User: The target is a JAB domain-containing protein from Rhizobiaceae.

Target sequence: MDNIVLEWQPAKFVLIHLDCLKKMSRYTRGSERDREAGGIFLGNYRGLHTEITAITEPLPLDRRGRFVFDRNDPGHHQAARSAWTRSGRTTTFTGEWHTHPEDVPFPSSVDLGTWAELVKKSVDPLTFIILGWRSNWYGVGHGGRIYPARPVS

Starting nanobody, numbered sequentially: QVQLQESGGGSVQPGGSLTLSCAASGYTFSLYNPGWFRQAPGKENEGVAAIQAVDGSTTYADSVKGRFTISRDNAKDTVYLRMNSLKPEDTAIYYCASWRRRRGSGGTEVYWGQGTQVTVSS

A model of the two together, with the target as the first chain:
Amino acid sequence: MDNIVLEWQPAKFVLIHLDCLKKMSRYTRGSERDREAGGIFLGNYRGLHTEITAITEPLPLDRRGRFVFDRNDPGHHQAARSAWTRSGRTTTFTGEWHTHPEDVPFPSSVDLGTWAELVKKSVDPLTFIILGWRSNWYGVGHGGRIYPARPVS
Amino acid sequence: QVQLQESGGGSVQPGGSLTLSCAASGYTFSLYNPGWFRQAPGKENEGVAAIQAVDGSTTYADSVKGRFTISRDNAKDTVYLRMNSLKPEDTAIYYCASWRRRRGSGGTEVYWGQGTQVTVSS
């Protein structure tokens, strides 16, 4: 497994660090896949390009079930604030991820609704990943729209 | 002004019990998710228990399930943490917290108490 580069519009990219991919993939295997998991992406922007350098993972106060992940633990927000401060105001919230209990995931209407609210409030592109058991769905929200993204690396 | 005031901390022997209370003021308590966090020496702050304002459901960290019980009393603007079967690893500063997402701001609004010490040792 290597770093992944997603393209979501011509010449507009998201770089995702390998460590982030490894951490997320844990939640699609074994007993970990019995409940949905999720978290946020932390990273840096360069124009409309995004570099994802860290994630949060499920925290004790998140609501988790077979078909639900609700990012309720305030620790996700605190991680974003800490990253912002420690980086000298460059590393920030860049999107979110969660798992679906299926081989080939697609966003639900709830996912799309949640993402629309996040995108409405952000001038920067937001990266969204849903991990399934055999494949992942990738997207980027920007300018009030959600664009499918695809690996190009 | 928002205030969260913890009480009920102290020292107990392993296997003992304590109940923490947190009195809230200065905001509409019933609209927020109350919860408890703890920080042991040399460790990061971690969530212990919370109640969802929308449906009253509870969530517990795996390390405390079956031993700790969170409850709230909206008439008294108070959240409780009943801690049974205490272990030395439960030693920490315990913080009351209250949070919800604000509409239009995009951020999670979190209020914190000042903390109360719980020490479990023989």

Model: All structures and outcomes here are a structural model's predictions, plausible but not verified by measurement.

User: What does Leu31→Ile do in the binder's CDR1?

Model: Leu31 has no steady contact with the target. The edit is predicted to be tolerated, with no real change in rank, and is not kept. Isoleucine makes no steady contact either, so this exchange of similar hydrophobic side chains probably leaves the interface alone.

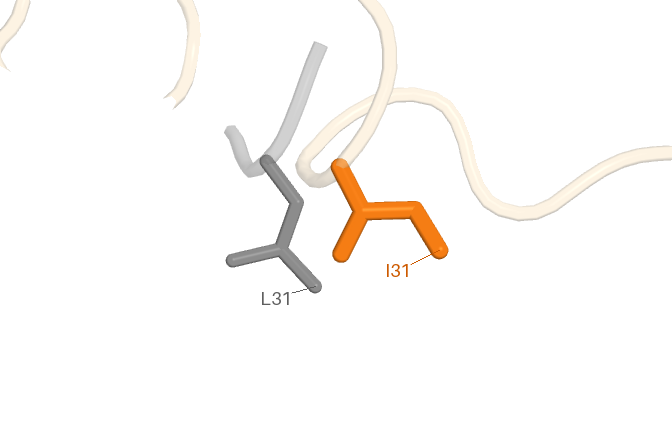
Leu31→Ile, with no target residue near enough to draw; close-ups show old side chains in gray, new ones in orange and target residues in blue. Throughout, dashed lines are the polar contacts of just the one model drawn; only those that persist from model to model count as bonds in the text.

User: What about Asp55→Tyr + Thr59→Asn + Trp99→Arg + Thr108→Asn?

Model: In CDR2, Asp55 forms a salt bridge with target Arg63, and Thr59 rests against target Leu61. In CDR3, Trp99 lies against the target's Leu61 and Pro74 and hydrogen-bonds to its Asn72 backbone, while Thr108 meets its His77. This variant ranks far worse. The model cannot place it reliably. Losing a charge pair and hydrophobic packing together is a likely cause, though no single edit can be blamed.

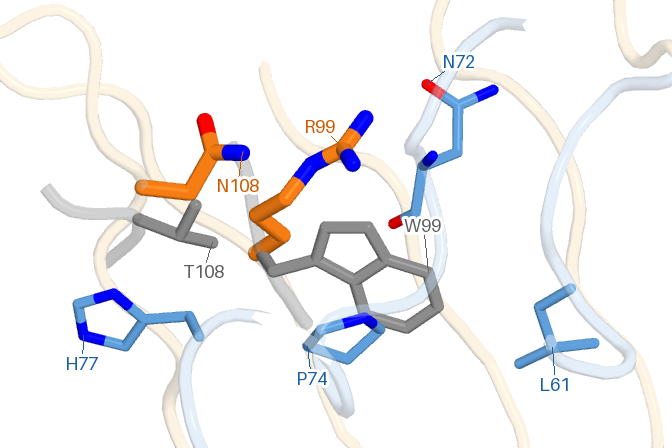
Trp99→Arg and Thr108→Asn, overlaid near target Leu61, Asn72, Pro74 and His77.

User: How does Ser105→Leu fare in CDR3?

Model: Ser105 only brushes target Lys121. Predicted binding is about the same, so the starting design remains the current lead. Leucine settles against the target's His77 and Phe93, suggesting that this patch accepts a hydrophobic group, but the new contacts bring no clear benefit.

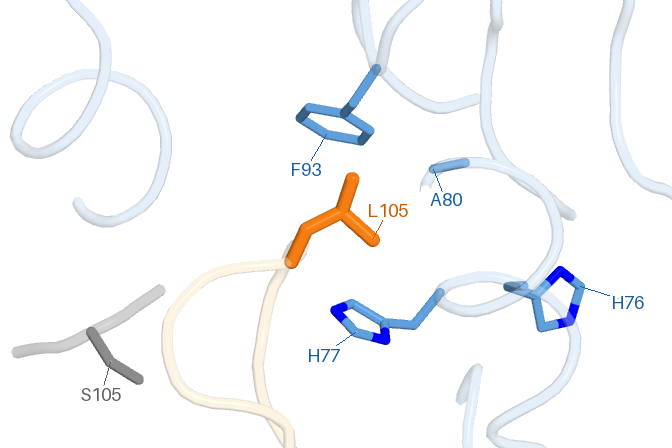
Ser105→Leu, overlaid near target His76, His77, Ala80 and Phe93.

User: And Arg101→Ser + Gly106→Phe, both in CDR3?

Model: Arg101 sits near the like charge of target Arg71, and Gly106 has no steady contact. The pair is expected to help, and this variant becomes the current lead. Phe106 nestles against the target's Ile40, His77, Ala80 and Phe93, while Ser101 grazes its Asn72. Binder Arg103 gains a salt bridge to target Asp70 and contact with target Thr114, though Thr108 loses its packing on target His77. Covering a largely hydrophobic patch and easing repulsion could both contribute.

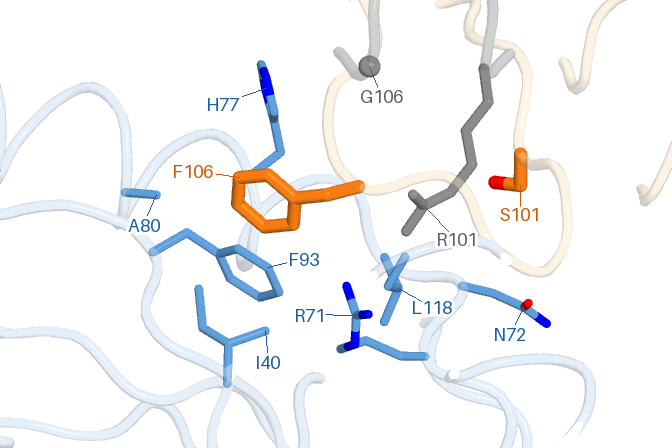
Gly106→Phe and Arg101→Ser, overlaid near target Ile40, Arg71, Asn72, His77, Ala80 and Phe93.

User: What happens with Trp99→Met + Ser101→Asn + Val110→Arg?

Model: Within CDR3, Trp99 meets the target's Leu61, Pro74 and Asn72 backbone, Ser101 lightly touches its Asn72, and Val110 rests on its Pro74. The combination is predicted to be very damaging. No dependable pose emerges. Methionine lacks tryptophan's broad ring and hydrogen-bond donor, and arginine brings charge to a nonpolar contact, so the packing around target Pro74 plausibly suffers.

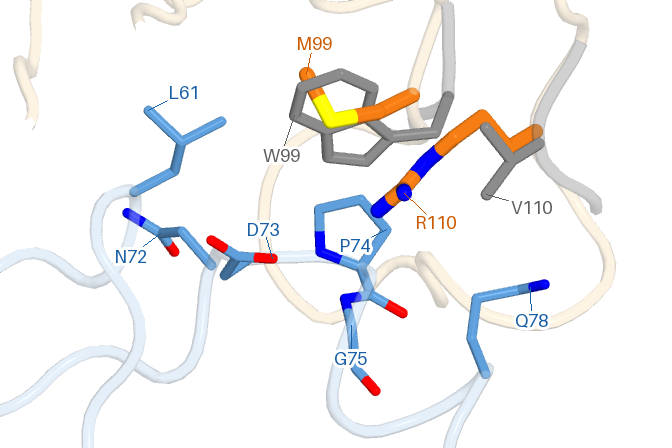
Trp99→Met and Val110→Arg, overlaid near target Leu61, Asn72 and Pro74.

User: What does Ser105→Gly do?

Model: In the current lead, Ser105 skims the target's Leu118 and Lys121. Predicted binding is weaker, and serine stays. Glycine retains only a faint touch on Leu118. So small a contact change explains little; glycine may make the loop beside Phe106 too flexible.

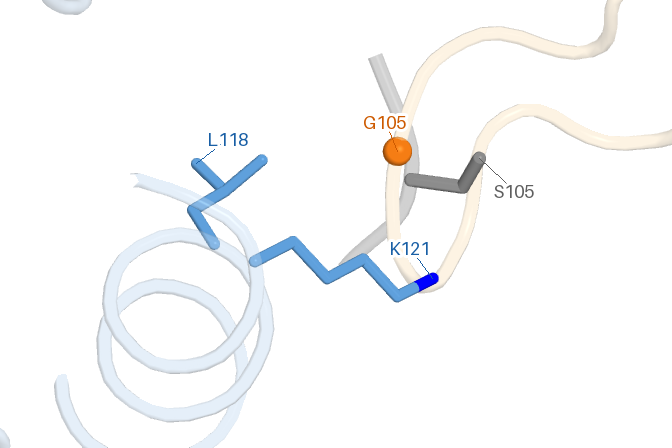
Ser105→Gly beside target Leu118 and Lys121.

User: How about Gly107→Leu + Val110→Ala in CDR3?

Model: Gly107 just reaches target His77, and Val110 lies against target Pro74. These edits are expected to hurt and are dropped. Leu107 still only grazes His77, and Ala110 has no steady contact. Binder Arg103 also leaves target Thr114, and Thr108 loses a backbone hydrogen bond to target His77. Either the shorter side chain at 110 or a shifted loop could be responsible.

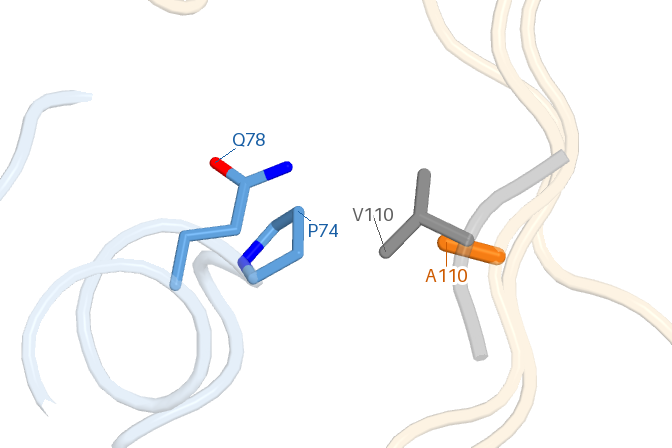
Val110→Ala near target Pro74 and Gln78.

User: What is predicted for Gly107→Asp?

Model: Gly107 makes only glancing contact with target His77. The variant ranks better and takes over as the current lead. Aspartate itself hardly touches His77, but its neighbor Thr108 packs against that histidine again. Replacing glycine may steady the loop, and a carboxylate is a reasonable partner for a nearby histidine.

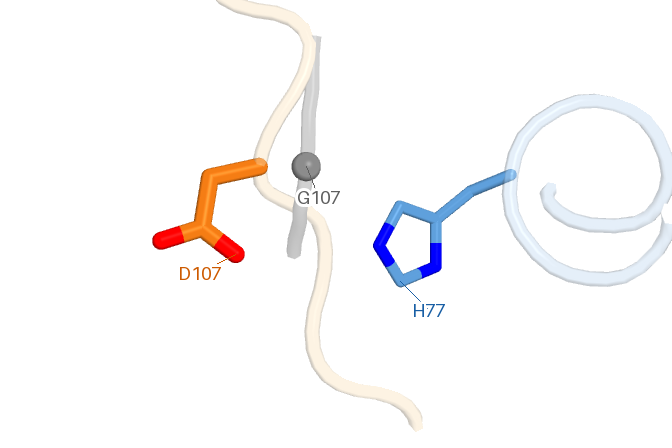
Gly107→Asp beside target His77.

User: What about Ser101→Arg + Gly104→Arg + Val110→Tyr?

Model: Ser101 brushes target Asn72, and Val110 sits on target Pro74. Gly104, also in CDR3, passes lightly over the target's Thr114, Glu117, Leu118 and Lys121. Predicted binding is much weaker. The model finds no trustworthy arrangement for the complex. Three larger side chains may crowd the interface, particularly where glycine lies close to the target, but their effects cannot be separated.

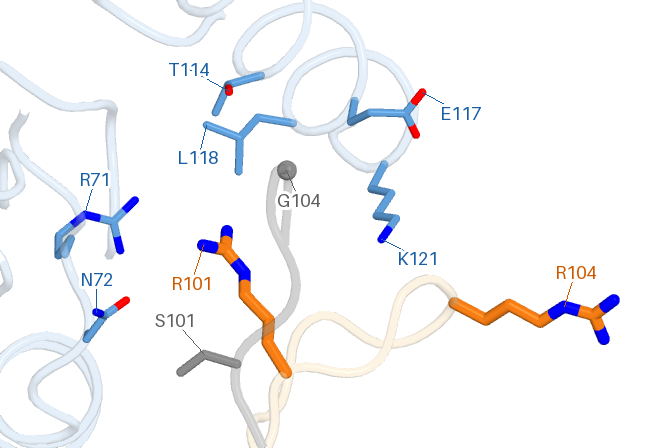
Gly104→Arg and Ser101→Arg, overlaid near target Arg71, Asn72, Glu117, Leu118 and Lys121.

User: And Val110→Phe?

Model: Val110 leans on target Pro74. This variant ranks worse, so valine stays. Phenylalanine still reaches Pro74, but binder Trp99 loses contact with target Leu61, and Thr108 loses its backbone hydrogen bond to target His77. The larger ring seems to keep its own contact at its neighbors' expense.

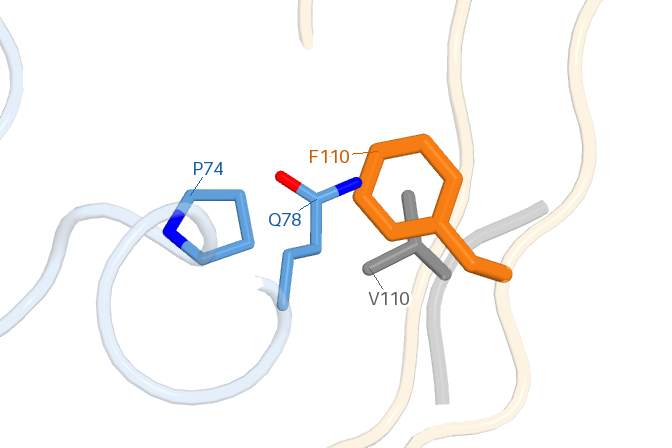
Val110→Phe near target Pro74 and Gln78.

User: How does Ser105→Arg + Phe106→Asn + Asp107→Lys fare?

Model: Ser105 grazes the target's Leu118 and Lys121, Phe106 lies among its Ile40, His76, His77, Ala80 and Phe93, and Asp107 brushes its His77. The set is expected to hurt badly. The variant has no reliable pose. Small, polar asparagine is a poor substitute for a ring on that patch, and the added positive charges may sit badly near target Lys121 and His77.

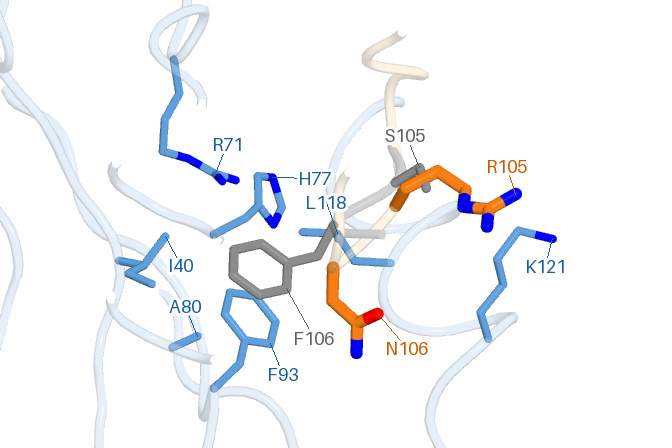
Phe106→Asn and Ser105→Arg near target Ile40, His77, Ala80, Phe93 and Lys121.

User: What does Gln52→Phe do in CDR2?

Model: Gln52 rests against target Asn72. The edit is predicted to be tolerated, ranking about level, and the current lead stands. Phenylalanine contacts the target's Arg63 as well as Asn72, and binder Asn33 gains a hydrogen bond to Asn72. Aromatic rings often lie well against arginine, but here the extra contacts yield no clear gain.

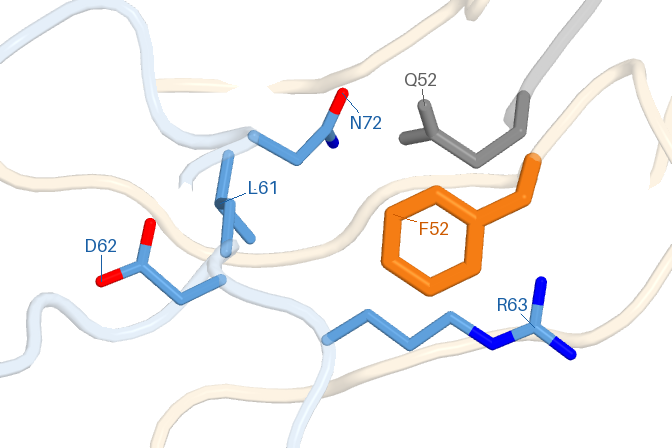
Gln52→Phe near target Leu61, Arg63 and Asn72.

User: What about Leu31→Ile + Gln52→Phe + Ser57→Glu?

Model: Gln52 touches target Asn72, while Leu31 and CDR2's Ser57 have no steady contacts. The combination is predicted to be advantageous and becomes the current lead. Glu57 forms a salt bridge with target Arg63. Ile31 stays off the target, Phe52 meets the target's Arg63 and Asn72, and binder Asn33 again bonds to Asn72. Since the other two edits were each neutral alone, the new charge pair is the likeliest cause, though it may depend on them.

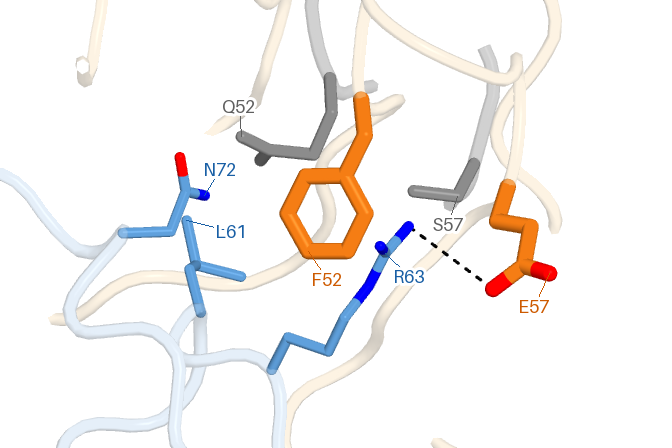
Gln52→Phe and Ser57→Glu near target Leu61, Arg63 and Asn72.

User: And Asn33→Lys + Ala50→Val?

Model: Asn33 in CDR1 hydrogen-bonds to target Asn72, and Ala50 in CDR2 sits against target Leu61. The variant ranks far worse. Lys33 bonds to and lies along Asn72, and Val50 still meets Leu61, but binder Asp55 loses its salt bridge to target Arg63. A like-charge encounter between framework Lys65 and target Arg35 also disappears, evidently without compensating. Added bulk or positive charge may shift how CDR2 sits.

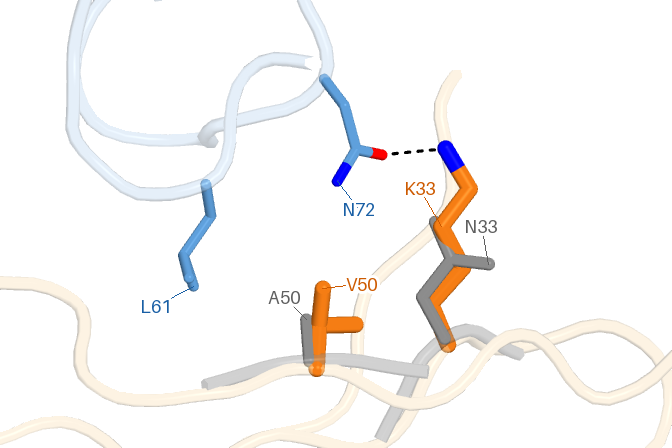
Asn33→Lys and Ala50→Val near target Leu61 and Asn72.

User: What happens with Asn33→Glu + Phe52→Asn + Glu57→Gly + Ser101→Arg?

Model: Asn33 bonds to target Asn72, Phe52 lies against the target's Arg63 and Asn72, Glu57 pairs with its Arg63, and Ser101 rests on its Asn72. Predicted binding is stronger, making this the current lead.

Arg101 forms a salt bridge with target Asp70, hydrogen-bonds to the backbone of target Arg71 and lies along target Asn72. Glu33 keeps the bond to Asn72, Asn52 touches Arg63, and Gly57 has no steady contact. Binder Arg103 and Val110 lose their packing on target Thr114 and Pro74, respectively. Arginine's new contacts may outweigh the losses. At the start it sat near a like charge, so its value seems to depend on its surroundings, perhaps including the acidic Glu33.

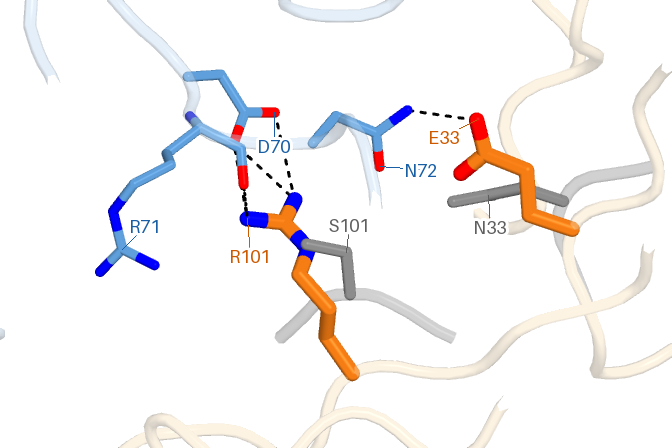
Ser101→Arg and Asn33→Glu near target Asp70, Arg71 and Asn72.

User: How about Arg101→Trp + Ser105→Arg?

Model: Arg101 engages the target's Asp70, Arg71 backbone and Asn72, while Ser105 skims its Leu118. This pair is predicted to be severely damaging. Trp101 hydrogen-bonds to target Asn72 and lies against it and Pro74, but cannot replace the salt bridge. Arg105 presses against the similarly charged target Lys121, and binder Asn52 leaves target Arg63. Both the lost charge pair and possible repulsion could matter.

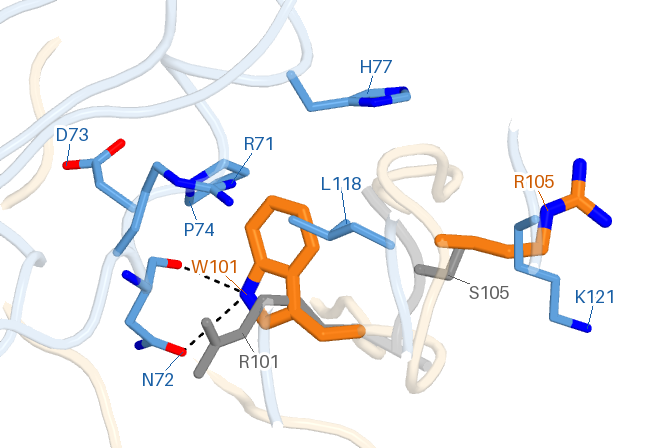
Arg101→Trp and Ser105→Arg near target Arg71, Asn72, Pro74 and Lys121.

User: What does Asp107→Leu do?

Model: In the current lead, Asp107 hydrogen-bonds to target His77. The edit is expected to hurt and is not kept. Leucine packs against His77 instead, while binder Trp99 gains a hydrogen bond to target Asn72 and Phe106 reaches target His76. Despite those additions, a polar partner seems to suit this histidine better.

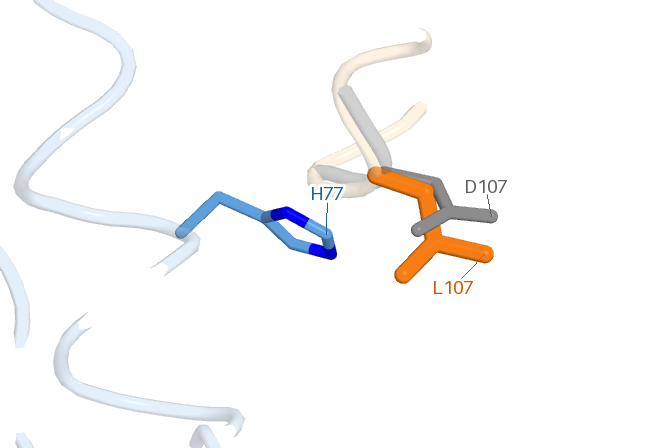
Asp107→Leu beside target His77.

User: And Glu33→Asp + Ala50→Pro + Gly104→Tyr + Ser105→His?

Model: Glu33 bonds to target Asn72, and Ala50 touches target Leu61. Gly104 brushes the target's Glu117, Leu118 and Lys121, and Ser105 its Leu118. Predicted binding is far weaker. The model gives no convincing placement. Proline could distort the start of CDR2, aspartate may fall short of Asn72, and the rings may crowd the target helix, but none is isolated.

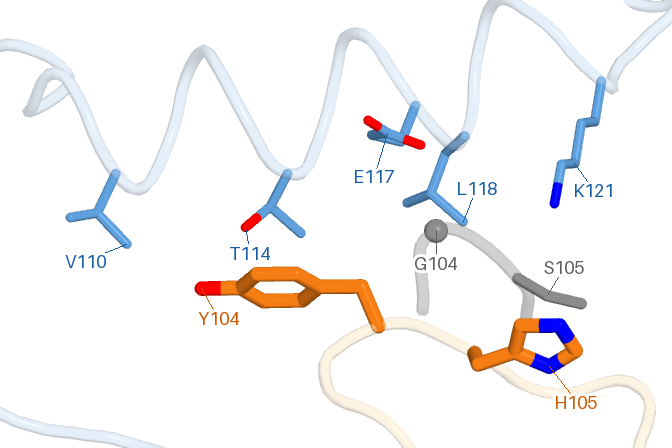
Gly104→Tyr and Ser105→His, overlaid near target Thr114, Glu117, Leu118 and Lys121.

User: Which design is best overall?

Model: The current lead, which ranks far better than the start and has a confidently predicted interface. Its net edits are Leu31→Ile + Asn33→Glu + Gln52→Asn + Ser57→Gly + Gly106→Phe + Gly107→Asp, with position 101 back to arginine.

Final sequence: QVQLQESGGGSVQPGGSLTLSCAASGYTFSIYEPGWFRQAPGKENEGVAAINAVDGGTTYADSVKGRFTISRDNAKDTVYLRMNSLKPEDTAIYYCASWRRRRGSFDTEVYWGQGTQVTVSS

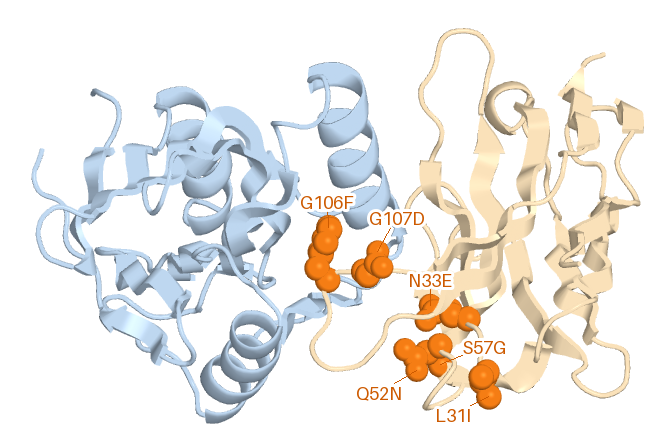
The whole final complex, with the target pale blue, the binder pale orange and side chains that differ from the start as orange spheres.

User: What does this target want from a binder?

Model: The predictions favor hydrophobic cover in two places. The target's Leu61 and Pro74 take binder Trp99 and framework Phe37, with the compact Ala50 and Thr59 also on Leu61. The target's Ile40, His77, Ala80 and Phe93 take an aromatic ring at binder position 106.

Around these, they favor matched polar partners: binder Asp55 for target Arg63, a hydrogen-bonding side chain such as Glu33 for target Asn72, and Asp107 with Thr108 for target His77. Arg101 suits when it can reach target Asp70.

They disfavor glycine at binder position 105, leucine at 107 and phenylalanine at 110. Replacing Trp99 or Phe106, enlarging Ala50 or Gly104, and placing arginine at 105 also look risky, although those edits appear only in combinations. Extra contacts alone do not ensure stronger predicted binding, especially when neighboring ones are lost.